# Swaps in a helical minibinder against a putative gamma-glutamylcyclotransferase

A helix-borne tyrosine, flanked by a leucine and a pair of glutamates, marks this site on a putative gamma-glutamylcyclotransferase from Subdoligranulum sp. APC924/74. All structures and binding effects here are computed rather than measured, and may be mistaken.

Target, possibly a single domain: MNNRPVFVYGTLMTGQCADNRLEGAVFAGPARLDGYALYDLGRYPGIVAQPGGTVWGELWYTDDQTVEQMDLYEEEGSLYRRSPVRVLCGGTLREAEAYVYLHEVQGEPWTERWHAR

Starting 80-residue binder: MSPATKLKKMIALFLMIAEEAMKSKDAELRKHARELKAVLEKYGKIVKENPGLSDEENEKIIKEVQKALRKVRERWYKLQ

Predicted structure:
């Protein structure tokens, strides 16, 4: 049952290197997360809470097994925290989970949308 | 989940990732994928042969396995 909404903004997005981790999930559409800023961490992207920030990504509906695998891949609990968020998708705010970076960031925020260089 | 269960699941998942990375045309990514696979095979054997490892011992192995995955992830990220 695909009852786990996740907002993805980095390597898990369509066309990015890890998008096959969402194989079998249901794409809901492009989505916007307000109140966070996107950073290029040198090794991978990350978001942190930031008033006034905006992050563009995708909303997917997936299942418990996929979330468990995403937790392993994202090193949940040490590198990222899977956190409740609300995202704008199709004109409506949706409840979702997103991986929020656990450590301090430096420099200027990246663009509002992640793209490979 | 327990460290032992987490490690078992990580080894299974990361072997799949290593095999995917081995298909890359990028030689450095393939090198990191082979190194990841070697680390996973080493610790997979250790875990199978030693089912009574402590949580501390399993956590140490988890960190070594994560370190190897990061090299694959970081290279793959740069190639996009």
């Amino acid at each position: 049952m695909n009852n786990r909404p996740v907002f993805v903004y980095g390597t898990l997005m369509t066309g990015q290197c890890a998008d096959n981790r969402l194989e079998g999930a249901v794409f809901a559409g492009p989505a916007r997360l307000d109140g966070y800023a996107l950073y290029d961490l040198g090794r991978y992207p990350g978001i942190v809470a930031q008033p006034g920030g905006t992050v563009w990504g995708e909303l997917w509906y997936t299942d418990d097994q996929t979330v468990e695998q995403m937790d392993l891949y994202e090193e949940e609990g040490s590198l990222y925290r899977r956190s409740p968020v609300r995202v704008l998708c199709g004109g409506t705010l949706r409840e979702a989970e997103a991986y929020v970076y656990l450590h301090e960031v430096q420099g200027e925020p990246w663009t509002e949308r992640w793209h490979a260089r | 989940m327990s460290p032992a269960t987490k490690l078992k699941k990580m080894i299974a998942l990361f072997l799949m990732i290593a095999e995917e990375a081995m298909k890359s045309k990028d030689a450095e990514l393939r090198k990191h994928a082979r190194e990841l696979k070697a680390v996973l095979e080493k610790y997979g054997k250790i875990v199978k042969e030693n089912p009574g490892l402590s949580d501390e011992e399993n956590e140490k192995i988890i960190k070594e396995v994560q370190k190897a995955l990061r090299k694959v992830r970081e290279r793959w990220y740069k190639l996009q």

That tyrosine is target Tyr73, approached by binder helices 1 and 3. Helix 1 lies along target Glu68, Gln69 and Leu72, while helix 3 runs from target Glu75 to the patch around Asp40 and Tyr44. Every swap is in the binder, and each mutant is built on and compared with the incumbent, the best design so far.

## p.Glu74Asp/p.Tyr77Trp

Binder Glu74 pairs with target Arg43, while binder Tyr77 hydrogen-bonds to target Asp40 and packs on Arg43, Tyr44, Pro45 and Trp114. Predicted affinity is lower. Asp74 keeps the salt bridge, and Trp77 reaches target Gly10 and Thr11 but loses the Asp40 bond, which extra packing may not repay.

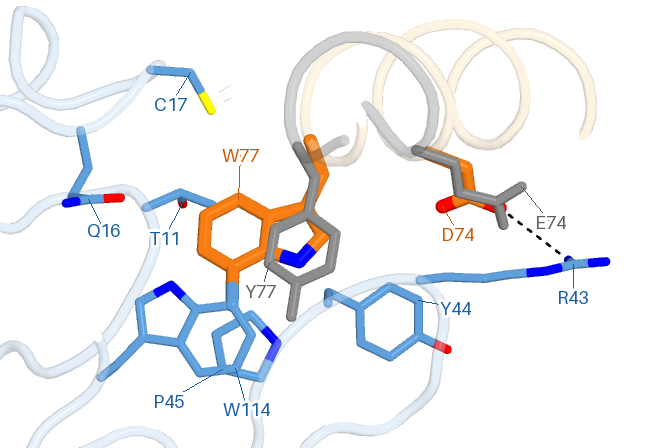
The p.Glu74Asp/p.Tyr77Trp swaps near target Arg43, Tyr44 and Pro45, with old side chains gray, new ones orange and target residues blue. These views use one predicted model apiece and draw its polar contacts as dashes; only those that persist from model to model count as bonds in the text.

## p.Gln66Asn/p.Leu69Ala

In helix 3, Gln66 rests on target Glu75 and Leu69 grazes target Tyr73. Shortening both is computed to be strongly unfavorable. No reliable pose emerges, so lost reach is only a possible explanation.

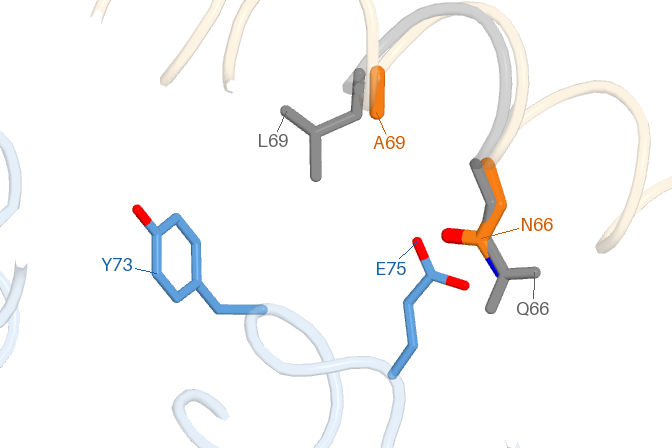
The p.Gln66Asn/p.Leu69Ala swaps with target Tyr73 and Glu75.

## p.Lys9Phe/p.Gln66His

Binder Lys9 forms a salt bridge with target Glu68, and binder Gln66 meets target Glu75. These swaps are expected to reduce affinity sharply. The binder's placement is uncertain, but phenylalanine cannot supply the lysine's charge.

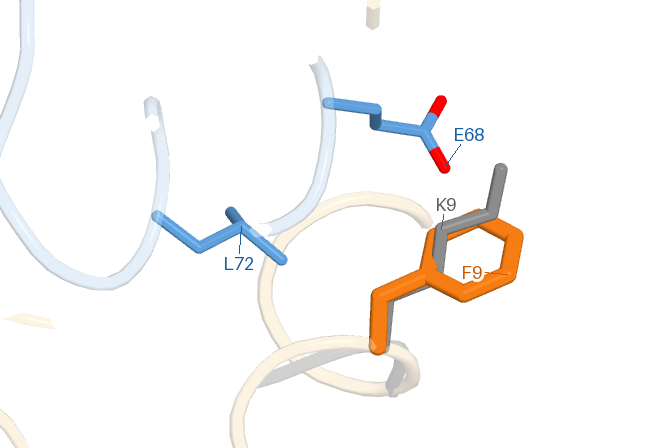
The p.Lys9Phe swap laid onto the earlier pose, with target Glu68 and Leu72.

## p.Met1Arg/p.Phe14Tyr

The binder's Met1 packs on target Glu68, and its Phe14 brushes target Leu72. The pair is predicted to be damaging. Arginine might seem suited to a glutamate neighbor, but there is no dependable pose to explain the result.

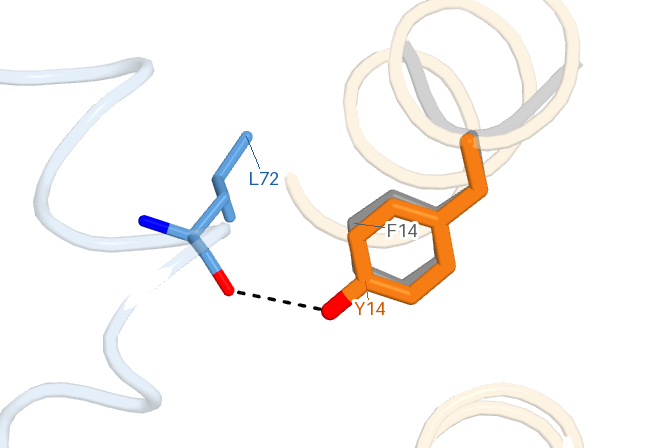
The p.Phe14Tyr swap beside target Leu72.

## p.Ile17Gln/p.Arg70Phe

Ile17 in helix 1 packs on target Tyr73, and Arg70 in helix 3 pairs with target Glu75. Predicted affinity is far lower, and the pose is unresolved. Losing either the nonpolar contact or the charge pair could be responsible.

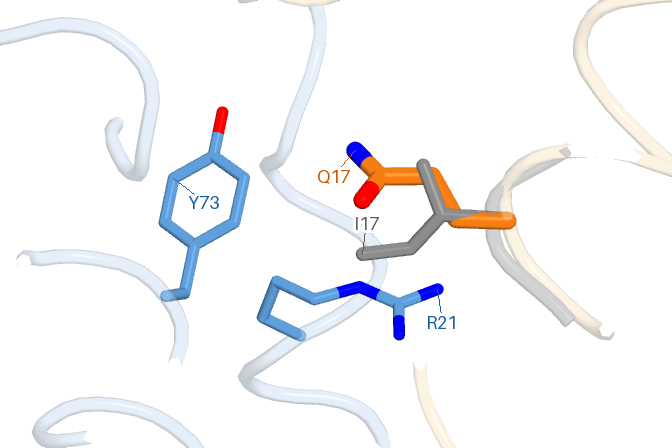
The p.Ile17Gln swap laid onto the earlier pose, with target Arg21 and Tyr73.

## p.Leu69Tyr/p.Gln80Asn

Binder Leu69 skims target Tyr73, while the terminal Gln80 hydrogen-bonds to target Gln16 and the Cys17 backbone. The combination is computed to be unfavorable. With no trustworthy pose, the cause stays open.

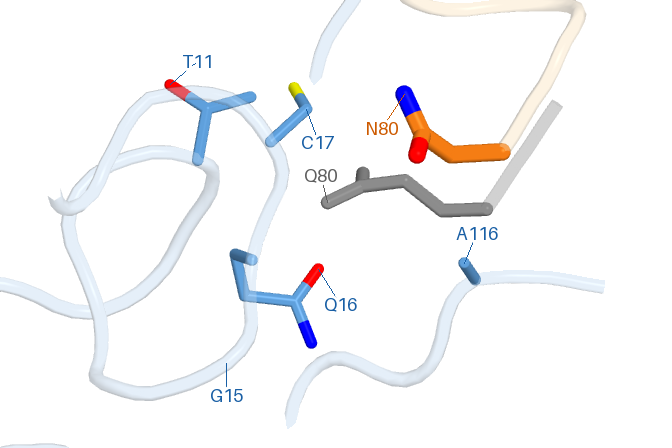
The p.Gln80Asn swap near target Gln16, Cys17 and Ala116.

## p.Glu20Tyr/p.Gln80Ser

Binder Glu20 hydrogen-bonds to target Asn20 and pairs with Arg21, and binder Gln80 bonds to target Gln16 and Cys17. This mutant is expected to enhance affinity and becomes the incumbent. Neither new side chain holds a steady contact, but the pose shifts: binder Leu69 now packs on target Tyr73, and binder Tyr77 trades packing on target Trp114 for Asp40. Releasing the outlying polar contacts may let helix 3 seat better.

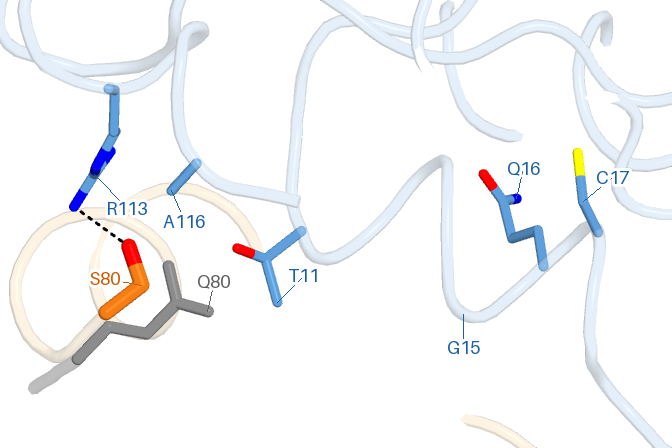
The p.Gln80Ser swap near target Thr11, Gln16 and Cys17.

## p.Leu13Phe/p.Glu19Asp

In helix 1, Leu13 packs on target Gln69 and Leu72, whereas Glu19 has no lasting target contact. Predicted affinity is lower. Phe13 keeps only Gln69, and the binder moves. Its Phe14 gains target Gln69 and Tyr73, but its Met1, Lys6 and Lys9 lose their packing on target Glu68 and Leu72, a plausible cost.

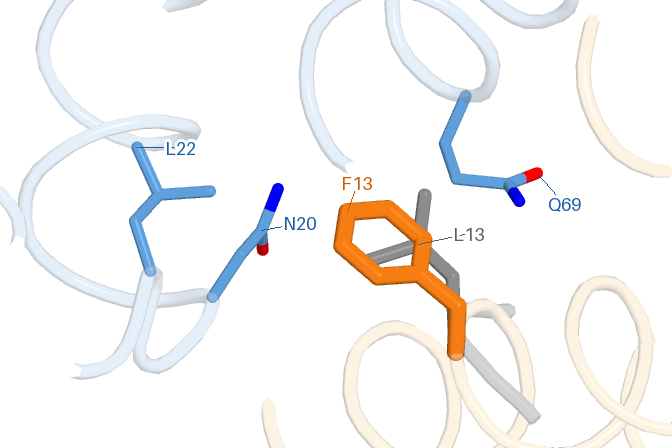
The p.Leu13Phe swap near target Asn20, Leu22 and Gln69, with the old binder laid onto the new pose.

## p.Leu13Phe/p.Gln66Met

Binder Leu13 again starts on target Gln69 and Leu72, and binder Gln66 on target Glu75. This pairing is predicted to be advantageous and is carried forward. Phe13 packs on Gln69 and Met66 on Glu75. Binder Phe14 gains target Tyr73, and binder Arg73 switches its salt bridge from target Glu74 to Glu75. Helix 1 keeps its early contacts this time, so the effect of Phe13 seems to depend on the accompanying swap.

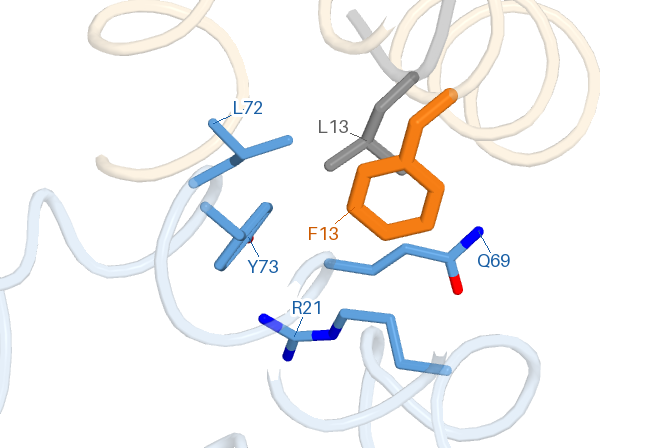
The p.Leu13Phe swap among target Arg21, Gln69, Leu72 and Tyr73.

## p.Leu69Phe/p.Tyr77Phe

Binder Leu69 packs on target Tyr73, and binder Tyr77 bonds to target Asp40 amid Thr11 and Gly42 through Pro45. The swaps are expected to reduce affinity. Phe69 retains Tyr73, which binder Phe13 now touches in place of Phe14. Phe77 loses Asp40 and Thr11, suggesting, as tryptophan did, that the tyrosine hydroxyl matters.

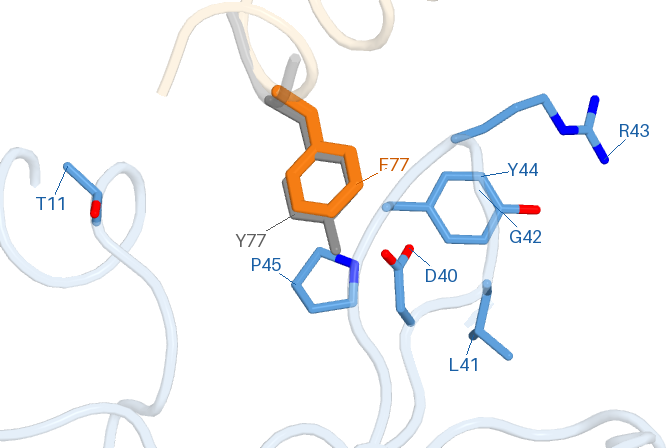
The p.Tyr77Phe swap with target Asp40, Arg43, Tyr44 and Pro45.

## p.Phe13Tyr/p.Tyr77Glu

Binder Phe13 lies on target Gln69, and binder Tyr77 occupies the Asp40 patch. The mutant is computed to be highly unfavorable and has no settled pose. Glutamate would remove the ring and bring like charge toward target Asp40, though Tyr13 may contribute too.

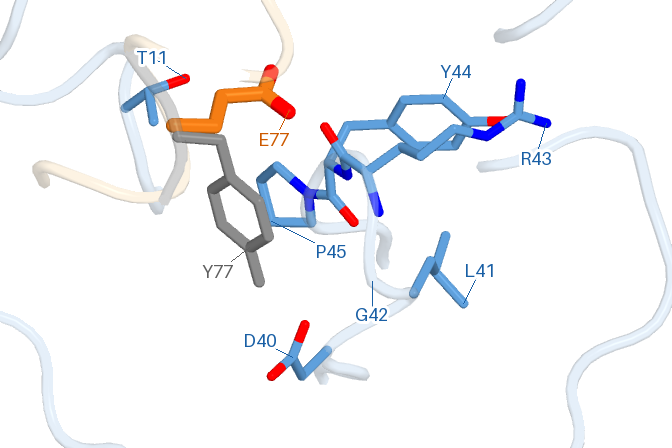
The p.Tyr77Glu swap laid onto the earlier pose, with target Asp40, Arg43 and Tyr44.

## p.Phe14Tyr/p.Met66Trp

Binder Phe14 now packs on target Leu72 and Tyr73, and binder Met66 on target Glu75. Predicted affinity is much lower. No convincing pose results; an added hydroxyl or a bulky indole could crowd the interface.

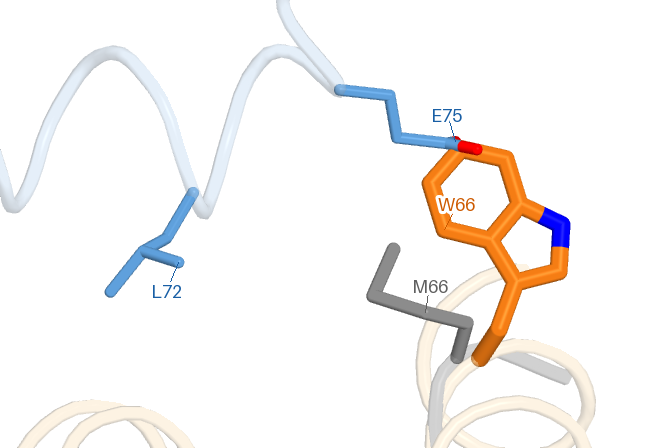
The p.Met66Trp swap laid onto the earlier pose, with target Leu72 and Glu75.

## p.Phe14Asn/p.Arg70Tyr

Phe14 covers target Leu72 and Tyr73 from helix 1, while Arg70 pairs with target Glu75 from helix 3. Replacing both is predicted to be severely damaging, and placement is unclear. As in the earlier Arg70 mutant, a charge pair and a nonpolar contact go together, so their costs cannot be separated.

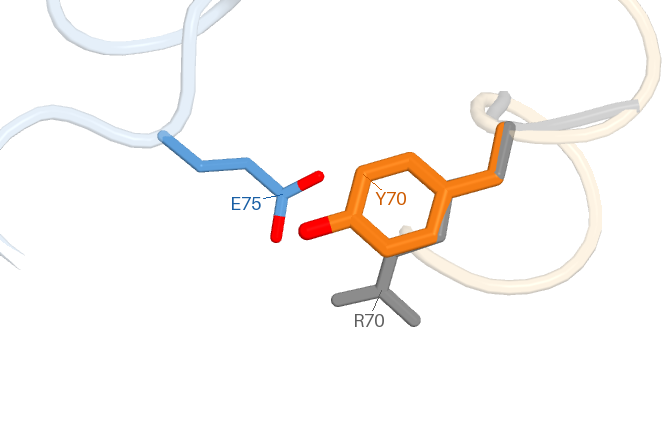
The p.Arg70Tyr swap laid onto the earlier pose, beside target Glu75.

## p.Trp76Ile/p.Ser80Gln

Binder Trp76 only grazes target Tyr73, as binder Ser80 does target Thr11. The change is computed to be unfavorable. Ile76 packs on target Cys17, and Gln80 regains its bond to target Gln16 and touches Trp114. However, the pose shifts and binder Met1, Lys6 and Lys9 lose their packing on target Glu68 and Leu72, which may outweigh the gains.

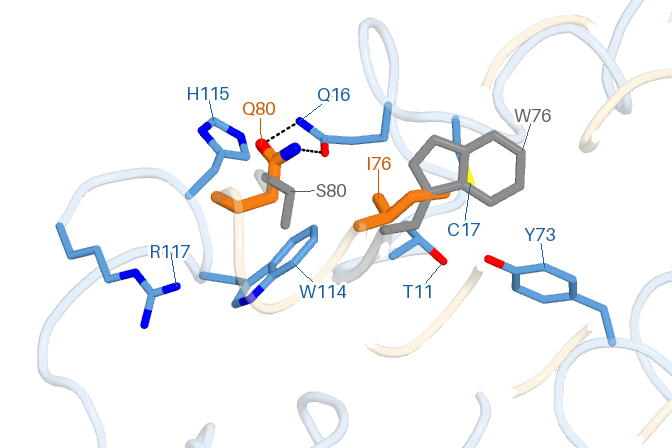
The p.Trp76Ile/p.Ser80Gln swaps near target Gln16, Cys17, Tyr73 and Trp114.

## p.Lys9Glu/p.Phe14Met

Binder Lys9 pairs with target Glu68, and binder Phe14 sits on target Leu72 and Tyr73. A steep reduction in affinity is expected. The pose is indeterminate, but repulsion between Glu9 and target Glu68 is plausible, alongside loss of the ring.

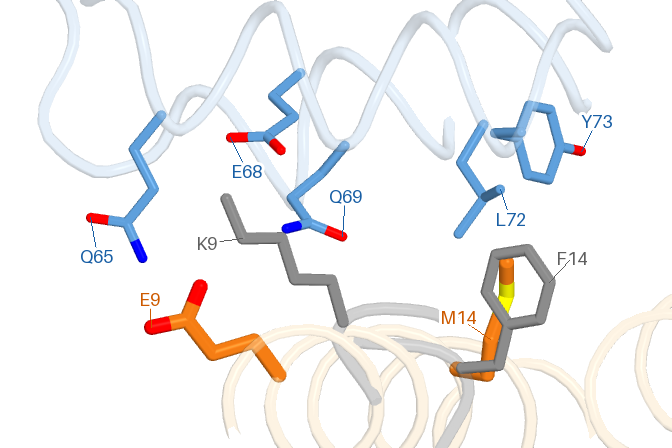
The p.Lys9Glu/p.Phe14Met swaps with target Glu68, Leu72 and Tyr73.

## p.Glu64Lys/p.Trp76Leu

In helix 3, Glu64 has no stable target contact and Trp76 brushes target Tyr73. Predicted affinity is higher, and this mutant becomes the incumbent. Lys64 also stays clear of the target, and Leu76 only skims target Gln16, Cys17 and Tyr73. The contacts do not explain the gain.

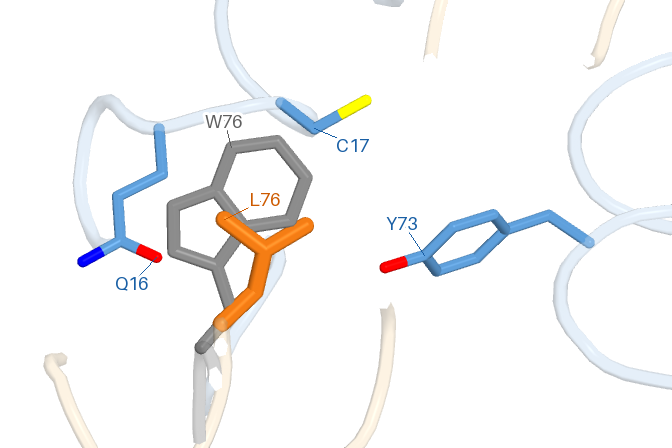
The p.Trp76Leu swap near target Gln16, Cys17 and Tyr73.

## p.Arg73Lys/p.Leu79Ala

Binder Arg73 packs on target Tyr73, hydrogen-bonds to its backbone and pairs with target Glu75; binder Leu79 makes no steady contact. The swaps are computed to be strongly unfavorable. Lys73 keeps both Tyr73 contacts but loses the salt bridge, perhaps because an amine cannot span two partners as arginine's broad guanidinium can. Ala79 remains off the target, though an indirect effect is possible.

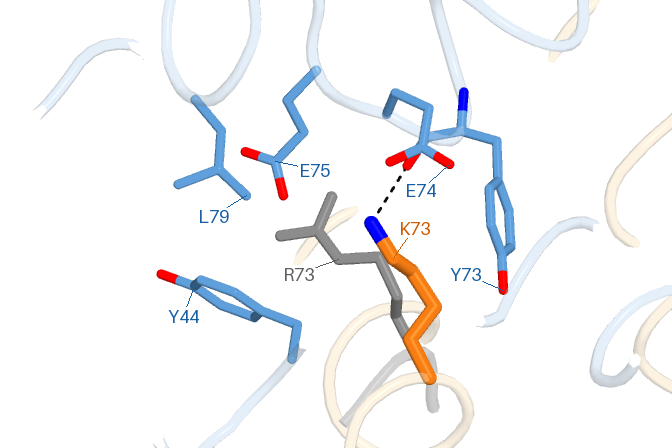
The p.Arg73Lys swap with target Tyr73, Glu74 and Glu75.

## p.Phe14His/p.Met66Ile

Binder Phe14 rests on target Leu72 and Tyr73, and binder Met66 on target Glu75. This pair is predicted to be very damaging. No firm pose is available, but a more polar ring or a shorter, branched chain could each pack less well.

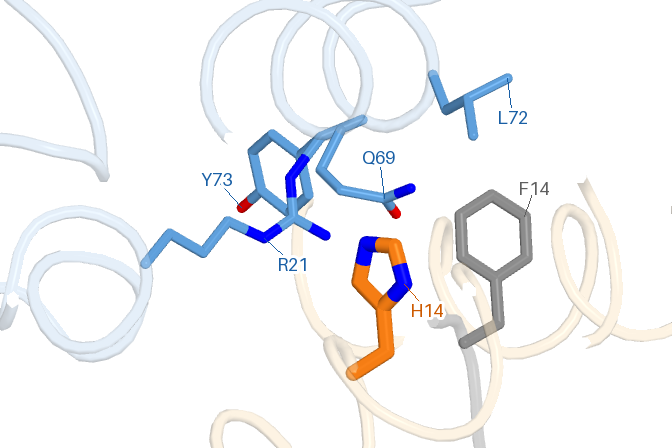
The p.Phe14His swap among target Gln69, Leu72 and Tyr73.

## The resulting design

The best design carries p.Leu13Phe/p.Glu20Tyr/p.Glu64Lys/p.Gln66Met/p.Trp76Leu/p.Gln80Ser. Its predicted affinity is far higher than the starting binder's, and its interface is modelled with confidence.

Final binder: MSPATKLKKMIAFFLMIAEYAMKSKDAELRKHARELKAVLEKYGKIVKENPGLSDEENEKIIKKVMKALRKVRERLYKLS

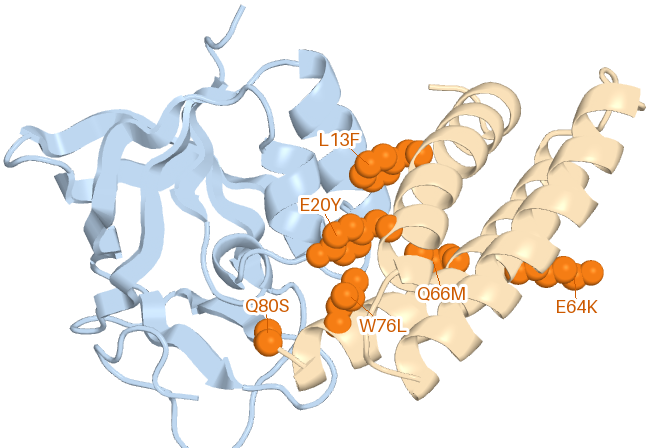
The whole final complex, with the target pale blue, the binder pale orange and side chains that differ from the start as orange spheres.

## What this target wants

The predictions favor nonpolar cover for target Leu72 and Tyr73, supplied by binder Met10, Phe14, Ile17 and Leu69. Nearby, binder Phe13 meets target Arg21 and Gln69, and Tyr20 ends up on target Gln16 and Cys17, hydrogen-bonding to the Gln16 backbone.

They also favor positive partners for the target's glutamates: binder Lys9 for Glu68, and Arg70 and Arg73 for Glu75, with the flexible Met66 packed alongside. Binder position 77 appears to need tyrosine, whose ring lies on target Gly42 through Pro45 while its hydroxyl can reach Asp40.

The computed results argue against replacing binder Phe14 or Tyr77, removing those positive charges, putting rings or shorter chains at position 66, and adding contacts at the cost of helix 1's hold on target Glu68 and Leu72. Because every mutant combines two swaps, each preference remains an inference.